An antibody Fv against a UBC core domain

The surface this antibody covers, on a eukaryotic UBC core domain-containing protein, combines a largely nonpolar helical face with surrounding loops, one of which carries two acidic side chains in a row.

Target sequence: MSACAVKRLAAELRGVERDPPPYITPRPLPSDILKWYFVIRGPKDTPYETGIYMGKLVFPEDYPFKPPAIYMCTPNGRFRTNVKLCLSMSDFHPETWNPVWSVSAVLTGLLSFMVGTEDTFGSIGTSEFEKIKMAKVWPIK

Starting design: VH: QVQLQQSGADLVRPGASVKLSCTASGFTISGFGIHWVKQRPEQGLEWIGRINPRVGSIKYAPKFQDKATLTADTSSNTAYLQLSSLTSEDTAVYYCGRVGFFGSWGQGTTLTVSS VL: DIVMTQSQKLMSTSVGDRVSITCKASQIVSFVLAWYQQKPGQSPKPLIYLASRRHTGVPDRFTGSGSGTDFTLTINNVQSDDLADYFCLQDSQWPLTFGAGTKLELK

In silico complex, binder last:
């Protein structure tokens, strides 16, 4: 039921405020707590340094028993934009989902994929130079 | 219950080939990079390569480019490491696993190459 | 290839001590650094990822720190169960590379 998901996500919002994921600031949409956006500040000493990257999480009504969908919105050279990413903590892989994982854990996992060398469905191959170039492209005002 | 079950110890002759297996339970290998690592007491841990079946991505460390072949069979949820032209330098314990957030490793397979 | 150097091959300690194991990368790896524990006859056990994040089930006495090229695994209040080999791994750049390891033993 969506009421269970709303209660869980309200608790997780307090958890994120207390122990935020590194480099990432998530926020629910004011109009729908089942939809969150997040902003990644490009980590120092990565090709993403200086970049600001936005993405979104879409939670199912039976969250946390089913995982969220994860999207990247800002061009980043690592993930395709505006398509569901095939991450093991996303709704693309419900068989690997652990209901005790929080929004913070999901986003930390995303960061691990972003900065590491792992490929996943939805990732793209670009050079380090192209990633650095995209990081300098200023996000929407 | 995430588990990676590797094939049993193997004794092979120099010049032969061997195919080591790694069967997953509790997750579907098609969604992950399955990494292979070689361990010898005096050389430590060496990364061989990674296969991600869904992405169709295979990467090898340059040292293993001509030694190792990574494959996977998604219907049996099993990844494979084939080693060719075996020499005594290939005597080692071989691990399969996932790295990073989902880090998990199999129990290892001991390969002995002996005349 | 990025060389991961663990300058201490063997460290002797006593139960209750605080131990710091270091790992230095030959090139910048940012914070994309993991730590593993390995006991004799066992596979490596993940301890830390992203330089400082503990894997599920890892005791609070294990902490990771550092970024760029210099990294430290700290074990507070060492227990006999912590006696093992400890390895770092970088996943910032292909190919992935491990440190040679540091063996922790009792005095």
């Amino acid at each position: 039921m969506s009421a269970c998901a709303v209660k869980r996500l309200a608790a997780e919002l307090r958890g994120v405020e207390r122990d935020p994921p590194p480099y990432i600031t998530p926020r629910p949409l004011p109009s729908d707590i089942l939809k969150w956006y997040f902003v990644i500040r490009g980590p120092k000493d990565t090709p993403y340094e200086t970049g600001i990257y936005m993405g979104k999480l879409v939670f199912p009504e039976d969250y946390p028993f089913k995982p969220p969908a994860i999207y990247m919105c800002t061009p980043n050279g690592r993930f395709r934009t505006n398509v569901k990413l095939c991450l093991s903590m996303s709704d693309f892989h419900p068989e690997t989902w652990n209901p005790v994982w929080s929004v913070s854990a999901v986003l930390t996992g995303l960061l691990s994929f972003m900065v590491g060398t792992e490929d996943t469905f939805g990732s793209i191959g670009t050079s380090e130079f192209e990633k650095i170039k995209m990081a300098k492209v200023w996000p929407i005002k | 219950q995430v588990q990676l079950q590797q094939s049993g110890a193997d004794l092979v002759r120099p010049g032969a080939s061997v195919k080591l297996s790694c069967t997953a339970s509790g997750f579907t290998i098609s969604g992950f990079g399955i990494h292979w690592v070689k361990q010898r007491p005096e050389q430590g841990l060496e990364w061989i390569g990674r296969i991600n079946p869904r992405v169709g991505s295979i990467k090898y460390a340059p040292k293993f480019q001509d030694k190792a072949t990574l494959t996977a069979d998604t219907s049996s949820n099993t990844a494979y490491l084939q080693l060719s032209s075996l020499t005594s330098e290939d005597t080692a314990v071989y691990y399969c696993g996932r790295v990073g957030f989902f880090g998990s490793w199999g129990q290892g397979t001991t390969l002995t190459v002996s005349s | 290839d990025i060389v991961m150097t663990q300058s201490q091959k063997l460290m002797s300690t006593s139960v209750g001590d605080r131990v710091s194991i270091t790992c230095k990368a030959s090139q910048i790896v940012s914070f994309v650094l993991a730590w593993y524990q390995q006991k004799p006859g066992q596979s490596p056990k993940p301890l830390i990822y992203l330089a400082s994040r503990r894997h599920t089930g890892v005791p609070d006495r294990f902490t990771g720190s550092g970024s760029g090229t210099d990294f430290t695994l700290t074990i507070n209040n060492v227990q006999s169960d912590d006696l093992a080999d400890y390895f770092c791994l970088q996943d910032s750049q292909w190919p992935l590379t491990f440190g040679a390891g540091t063996k922790l033993e009792l005095k």

Every structure and binding effect described here comes from computation, with nothing measured. Antibody residues are marked HC (heavy chain) or LC (light chain), and unmarked residues belong to the target. Numbering runs sequentially along each chain.

1. Do HC Gly31Thr, HC Asn52Ser, LC Val32Gln and LC Tyr49His together improve binding? No, the prediction is a large regression, and the starting sequence remains the working design. Beforehand, HC Gly31 grazes Ser88 and His93, HC Asn52 hydrogen-bonds to the Asp119 backbone, LC Val32 rests on Val115, and LC Tyr49 lies against Thr108. The variant cannot be placed reliably on the target, and no single substitution can be blamed.

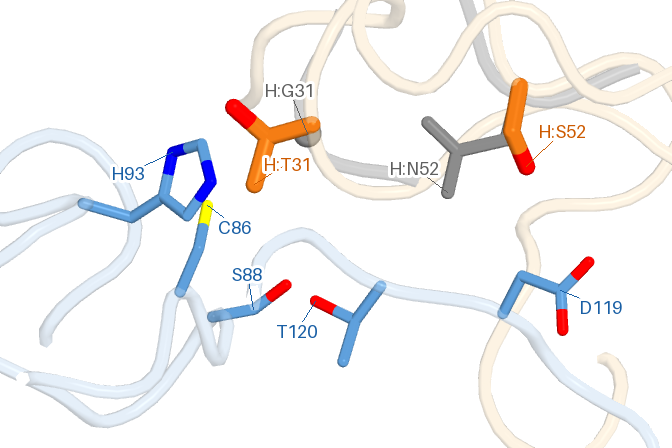
HC Gly31Thr and HC Asn52Ser are overlaid on the earlier pose, with old side chains gray, new ones orange, and the target's Ser88, His93 and Asp119 blue. Dashes in these pictures mark polar contacts in a single prediction; a bond that most other predictions lack is treated as absent in the text.

2. Is it true that with HC Arg50Gly the antibody no longer binds as well as the working design? True, it is predicted to bind far less well, so arginine stays. This CDR-H2 residue forms salt bridges with Glu118 and Asp119 and a hydrogen bond to the Thr117 backbone. Glycine offers neither charge nor reach, which probably explains why no dependable pose emerges.

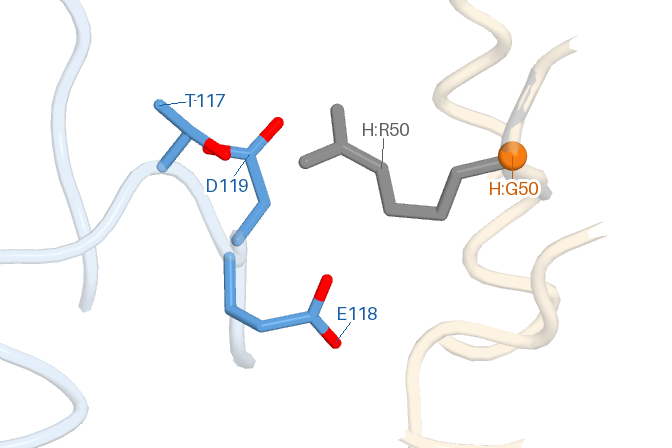
HC Arg50Gly is laid onto the earlier pose beside Thr117, Glu118 and Asp119.

3. Would LC Ser30Asn leave the antibody binding any differently? Yes, much more weakly in the model, and it is dropped. The CDR-L1 serine hydrogen-bonds to the Lys44 backbone and sits against Asp45. Asparagine is also polar, but may be too long for this spot; the variant's placement is too uncertain to tell.

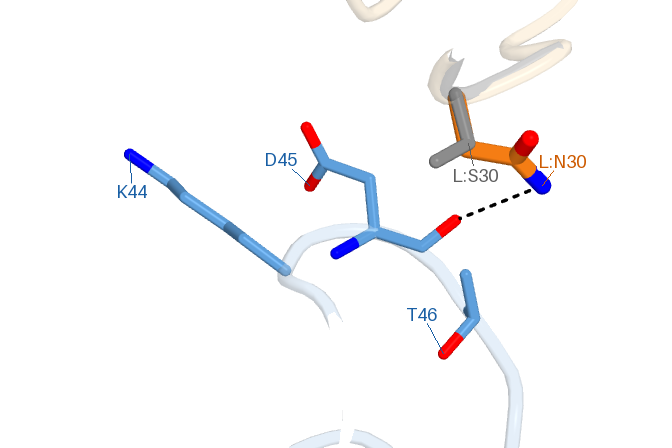
LC Ser30Asn is shown with Lys44, Asp45 and Thr46.

4. Should HC Phe102Gly be considered a gain-of-binding substitution? Yes, it gains predicted binding and enters the working design. The CDR-H3 phenylalanine touches Ser88, Met89, Trp101 and Phe113, whereas glycine only brushes Trp101. However, HC Phe101 gains a backbone hydrogen bond to Ser88, HC Phe27 meets Glu95, and HC Phe32 meets His93. HC Thr28 loses its hydrogen bond to Glu95, and HC Val55 its contact with Asp119. Removing the ring may relieve crowding and let its neighbours settle.

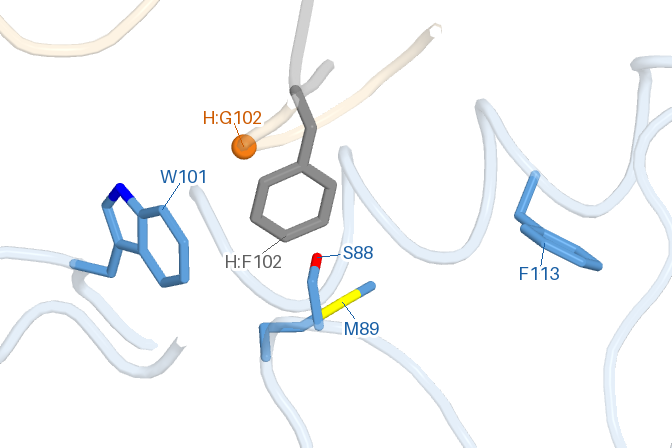
HC Phe102Gly is shown among Ser88, Met89, Trp101 and Phe113.

5. Does HC Gly100Gln make the association less stable? No, computed stability is about the same, and glycine stays. Glutamine reaches from CDR-H3 to Phe113 and Glu118, where glycine makes no lasting contact. Losses elsewhere may offset this: HC Phe27 leaves Thr96, and Thr108 loses both a hydrogen bond from LC Tyr49 and contact with LC Leu50.

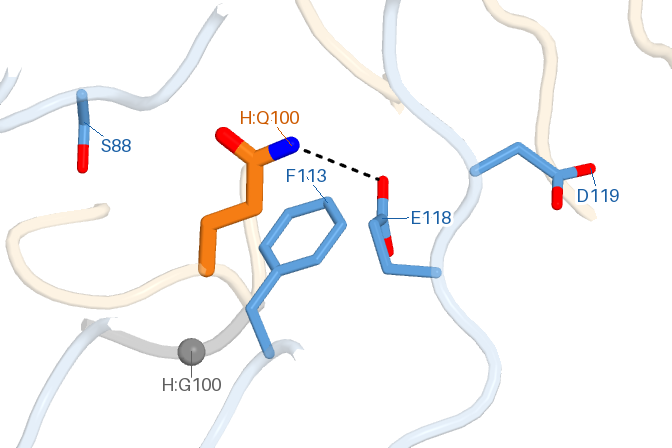
HC Gly100Gln appears with Ser88, Phe113, Glu118 and Asp119.

6. Is HC Gly31Ser an improvement? No, predicted binding is neither better nor worse, and it is not adopted. Either residue at this CDR-H1 position only skims Cys86, His93 and Thr120, so the hydroxyl seems to add little. HC Val55 regains Asp119, while LC Thr56 loses contact with Trp101.

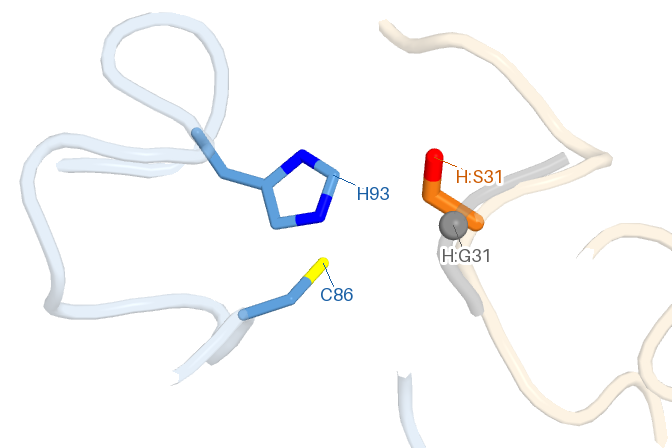
HC Gly31Ser is drawn near Cys86 and His93.

7. With LC Leu50Asp, does the antibody fall short of the working design? Yes, it is expected to bind far less well, and leucine is retained. The CDR-L2 leucine lies against Thr108, Leu111 and Ser112 on the helix. The variant has no trustworthy pose, plausibly because burying a carboxylate against this uncharged face is costly.

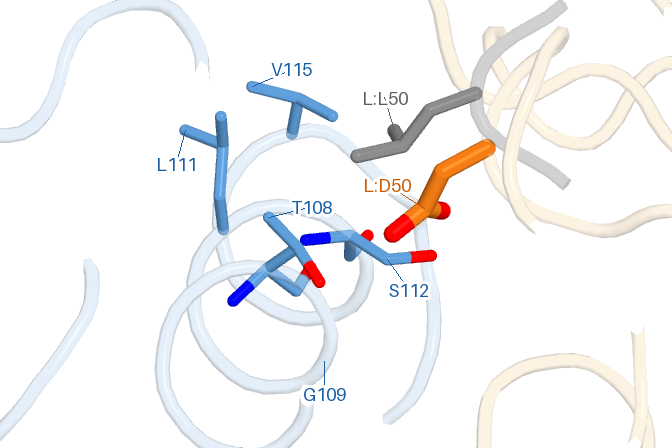
LC Leu50Asp is superimposed on the earlier pose near Thr108, Leu111, Ser112 and Val115.

8. Would LC Phe31Met change how the antibody binds? Yes, it is predicted to bind more strongly, and methionine is carried forward. The CDR-L1 phenylalanine occupies a hydrophobic patch formed by Tyr23, Pro43, Leu111 and Val115. Methionine keeps all but Tyr23 in this model, and LC Thr56 loses contact with Trp101. The contacts alone do not explain the gain, though a flexible chain may fit more comfortably than a rigid ring.

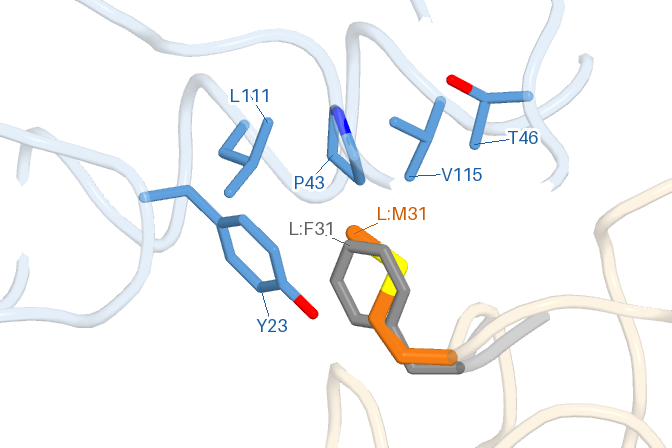
LC Phe31Met is shown with Tyr23, Pro43, Leu111 and Val115.

9. Does HC Gly100Gln count as a gain now that LC Met31 is present? No, the computed effect is neutral, and glycine again stays. Glutamine adds a contact with Phe113, and HC Arg50 gains a hydrogen bond to Thr117. There appears to be room for a side chain here, but little reward for this one.

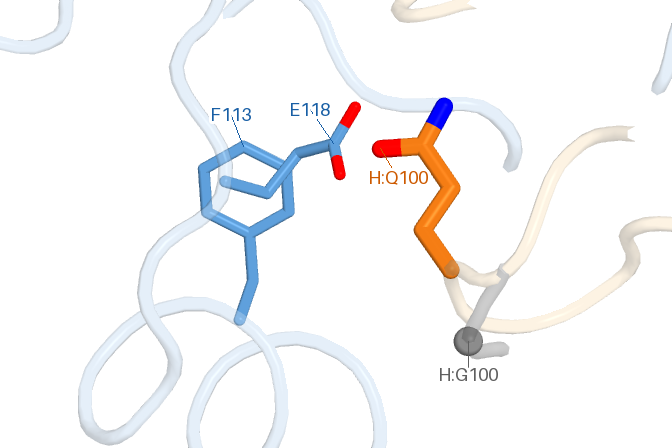
HC Gly100Gln is drawn beside Phe113 and Glu118.

10. Do HC Gly26Arg, HC Val99Ile, LC Arg53Ile and LC Leu96Met destabilize the association? No, the modelled association becomes more stable, and all four join the working design. LC Arg53 touches Pro22 and hydrogen-bonds to Ser104, whereas isoleucine lies against Pro22 and Thr108, a reasonable setting for a nonpolar side chain. HC position 26 still only grazes Glu95, HC position 99 stays clear of the target, and LC position 96 loses a faint contact with Thr117. Elsewhere, LC Thr56 regains Trp101, and LC Asp91 trades a backbone-to-backbone hydrogen bond with Thr117 for packing against it. This round cannot show which substitution earns the gain.

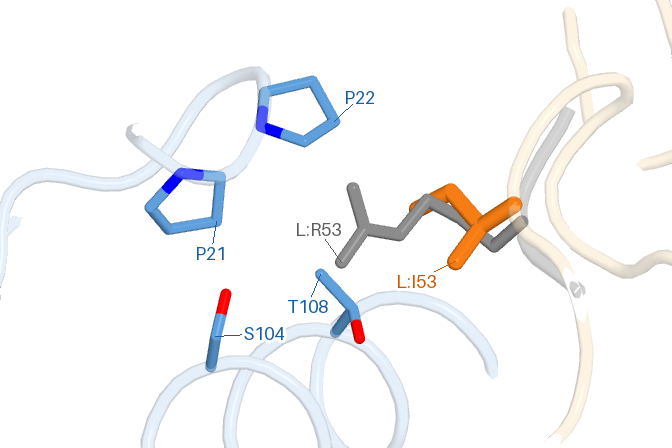
LC Arg53Ile appears with Pro21, Pro22, Ser104 and Thr108.

11. Does LC Met31Tyr improve binding? No, it is a predicted regression, so methionine stays. In the current working design, methionine reaches Tyr23, Pro43, Leu111 and Val115, while tyrosine manages only a glancing contact with Tyr23. Its stiff ring and polar hydroxyl probably suit the hydrophobic patch poorly.

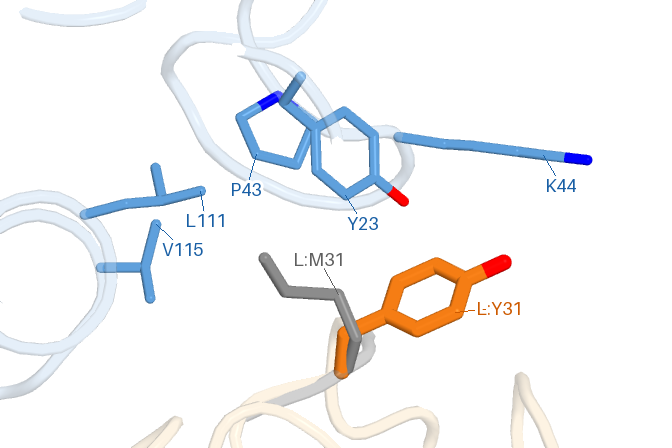
LC Met31Tyr is shown with Tyr23, Pro43, Leu111 and Val115.

12. Is it true that HC Arg26Pro, HC Gly102Tyr, LC Ile53Leu and LC Thr56Ile weaken binding? True, predicted binding is far weaker, and the set is discarded. HC Tyr102 presses against Ser88, Met89 and Trp101, where glycine makes little contact. HC Pro26 loses the faint touch on Glu95, LC Leu53 keeps Pro22 and Thr108, and LC Ile56 contacts Val100 and Trp101 without threonine's hydrogen bond to the latter. Backbone hydrogen bonds from HC Gly31 to His93 and HC Phe101 to Ser88 disappear, and LC Leu50 leaves Thr108. A ring at HC position 102 may restore the crowding suspected in round 4, but its effect is not isolated.

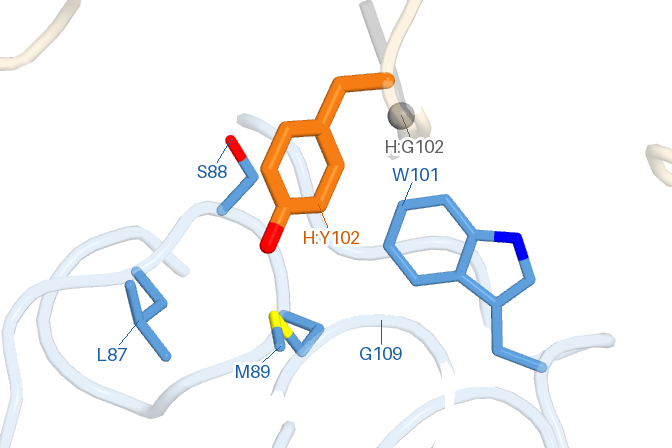
HC Gly102Tyr is drawn with Ser88, Met89, Trp101 and Gly109.

13. Would HC Gly31Ala, HC Gly102Phe, LC Met31Phe and LC Val32Gly make any difference? Yes, computed binding is much weaker, and none is kept. The set reverses the favorable changes of rounds 4 and 8, removes the valine that covers Val115, and alters HC Gly31, whose backbone bonds to His93. Any of these could contribute, and the variant's pose is too uncertain to reveal new contacts.

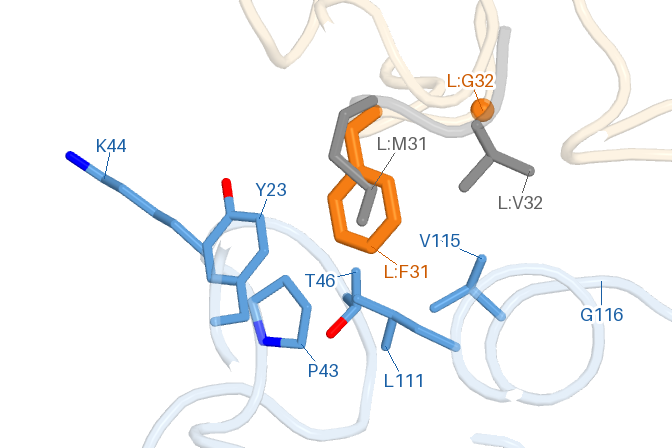
LC Met31Phe and LC Val32Gly appear with Tyr23, Pro43, Leu111 and Val115.

14. Should HC Arg26Asn be counted as a gain? No, it is neutral in the prediction, and arginine stays. Both residues make only marginal contact with Glu95, which suggests that a positive charge matters little at this edge of CDR-H1.

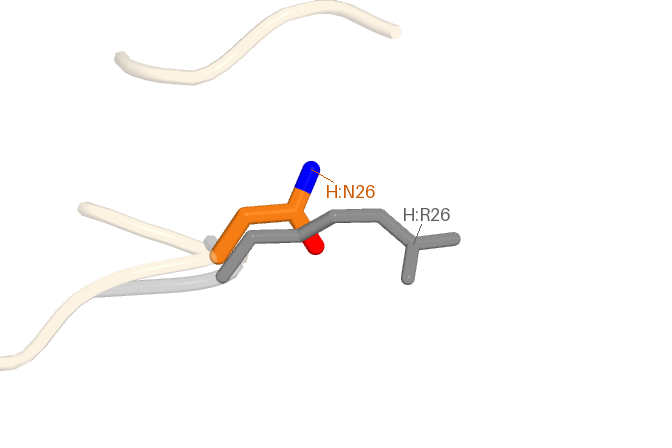
HC Arg26Asn is shown with no target residue close enough to draw.

15. Does LC Met31Ile make the complex less stable? No, expected stability is about the same, and methionine remains. Isoleucine holds Tyr23 and Pro43 but gives up Leu111 and Val115. Together with rounds 8 and 11, this suggests that a nonpolar, nonaromatic side chain matters more than touching the whole patch.

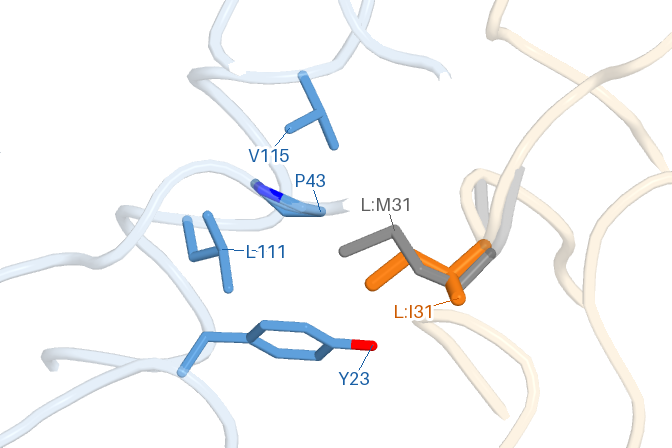
LC Met31Ile is drawn with Tyr23, Pro43, Leu111 and Val115.

16. Do HC Arg26Gly, HC Thr28Pro, LC Met31Lys and LC Val32Leu amount to an improvement? No, they bring a large predicted regression, and the working design stands. The antibody adopts a different pose, in which both HC positions lose their slight contact with Glu95. LC Lys31 leaves the hydrophobic patch for Pro22, and LC Leu32 meets Pro22 and Tyr23 instead of Val115. A charge in that patch is a plausible cause, though lysine is never tried alone.

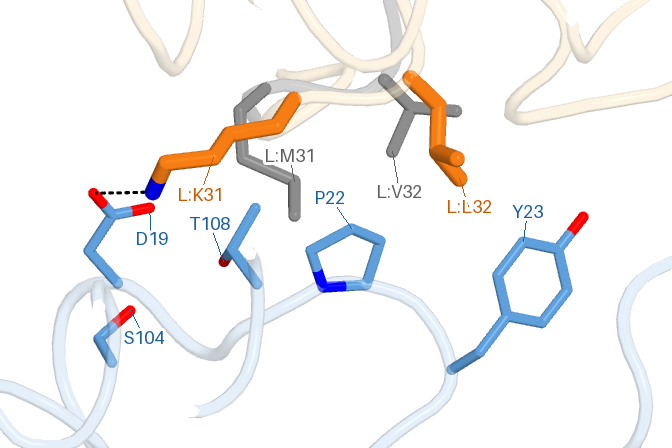
LC Met31Lys and LC Val32Leu are shown near Asp19, Pro22 and Tyr23, with the old binder laid onto the new pose.

17. With HC Thr28Ser, does the antibody bind less well than the working design? No, it is predicted to bind just as well, and threonine is retained. Either CDR-H1 residue scarcely reaches Glu95, so threonine's extra methyl group seems unimportant.

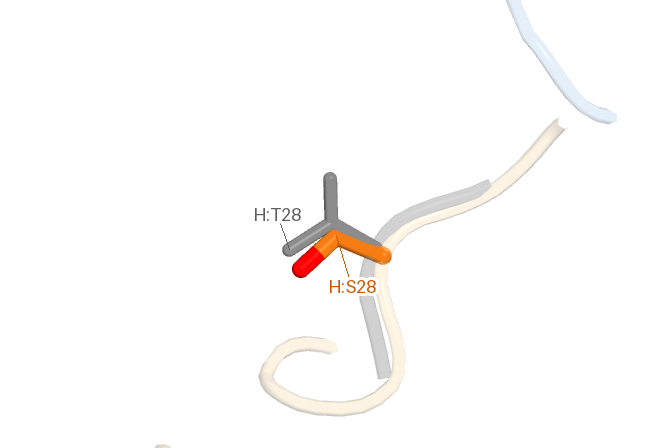
HC Thr28Ser appears with no target residue near enough to include.

The best design overall comes from round 10 and is predicted to bind far better than the start. It carries HC Gly26Arg, HC Val99Ile, HC Phe102Gly, LC Phe31Met, LC Arg53Ile and LC Leu96Met, and its interface is modelled with confidence.

Final design: VH: QVQLQQSGADLVRPGASVKLSCTASRFTISGFGIHWVKQRPEQGLEWIGRINPRVGSIKYAPKFQDKATLTADTSSNTAYLQLSSLTSEDTAVYYCGRIGFGGSWGQGTTLTVSS VL: DIVMTQSQKLMSTSVGDRVSITCKASQIVSMVLAWYQQKPGQSPKPLIYLASIRHTGVPDRFTGSGSGTDFTLTINNVQSDDLADYFCLQDSQWPMTFGAGTKLELK

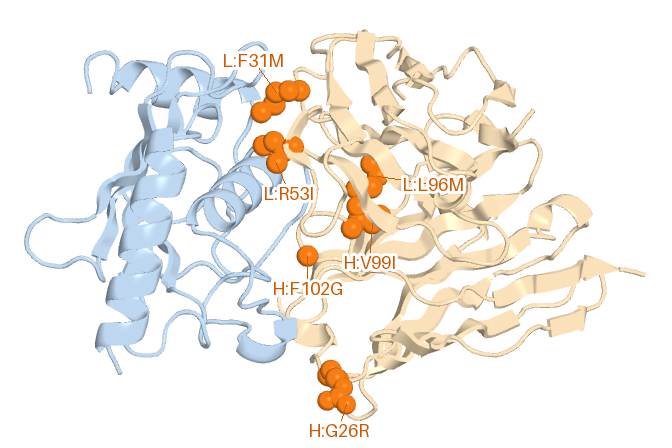
The whole final complex shows the target in pale blue and the antibody in pale orange, with side chains that differ from the start as orange spheres.

What does this target want from a binder? At the acidic loop from Thr117 to Asp119, the predictions favor a long, positive side chain at HC Arg50, supported by hydrogen bonds from HC His35, HC Asn52, HC Ser57 and LC Asp91. Around Ser88, Met89 and Trp101, they favor the aromatic HC Phe101 with glycine beside it at HC position 102, while HC Phe27 and HC Phe32 cover Thr96 nearby.

Along the helix and its neighbouring loops, they favor nonpolar side chains: methionine or isoleucine at LC position 31 and leucine at LC position 50. LC Val32 and LC Ile53 extend that surface, though neither is tested alone. The Lys44 backbone is best met by the small hydroxyl of LC Ser30.

The predictions argue against removing HC Arg50, placing an acid at LC position 50, enlarging LC Ser30 to asparagine, or putting aromatic rings at LC position 31 or HC position 102, even where a ring touches more of the target.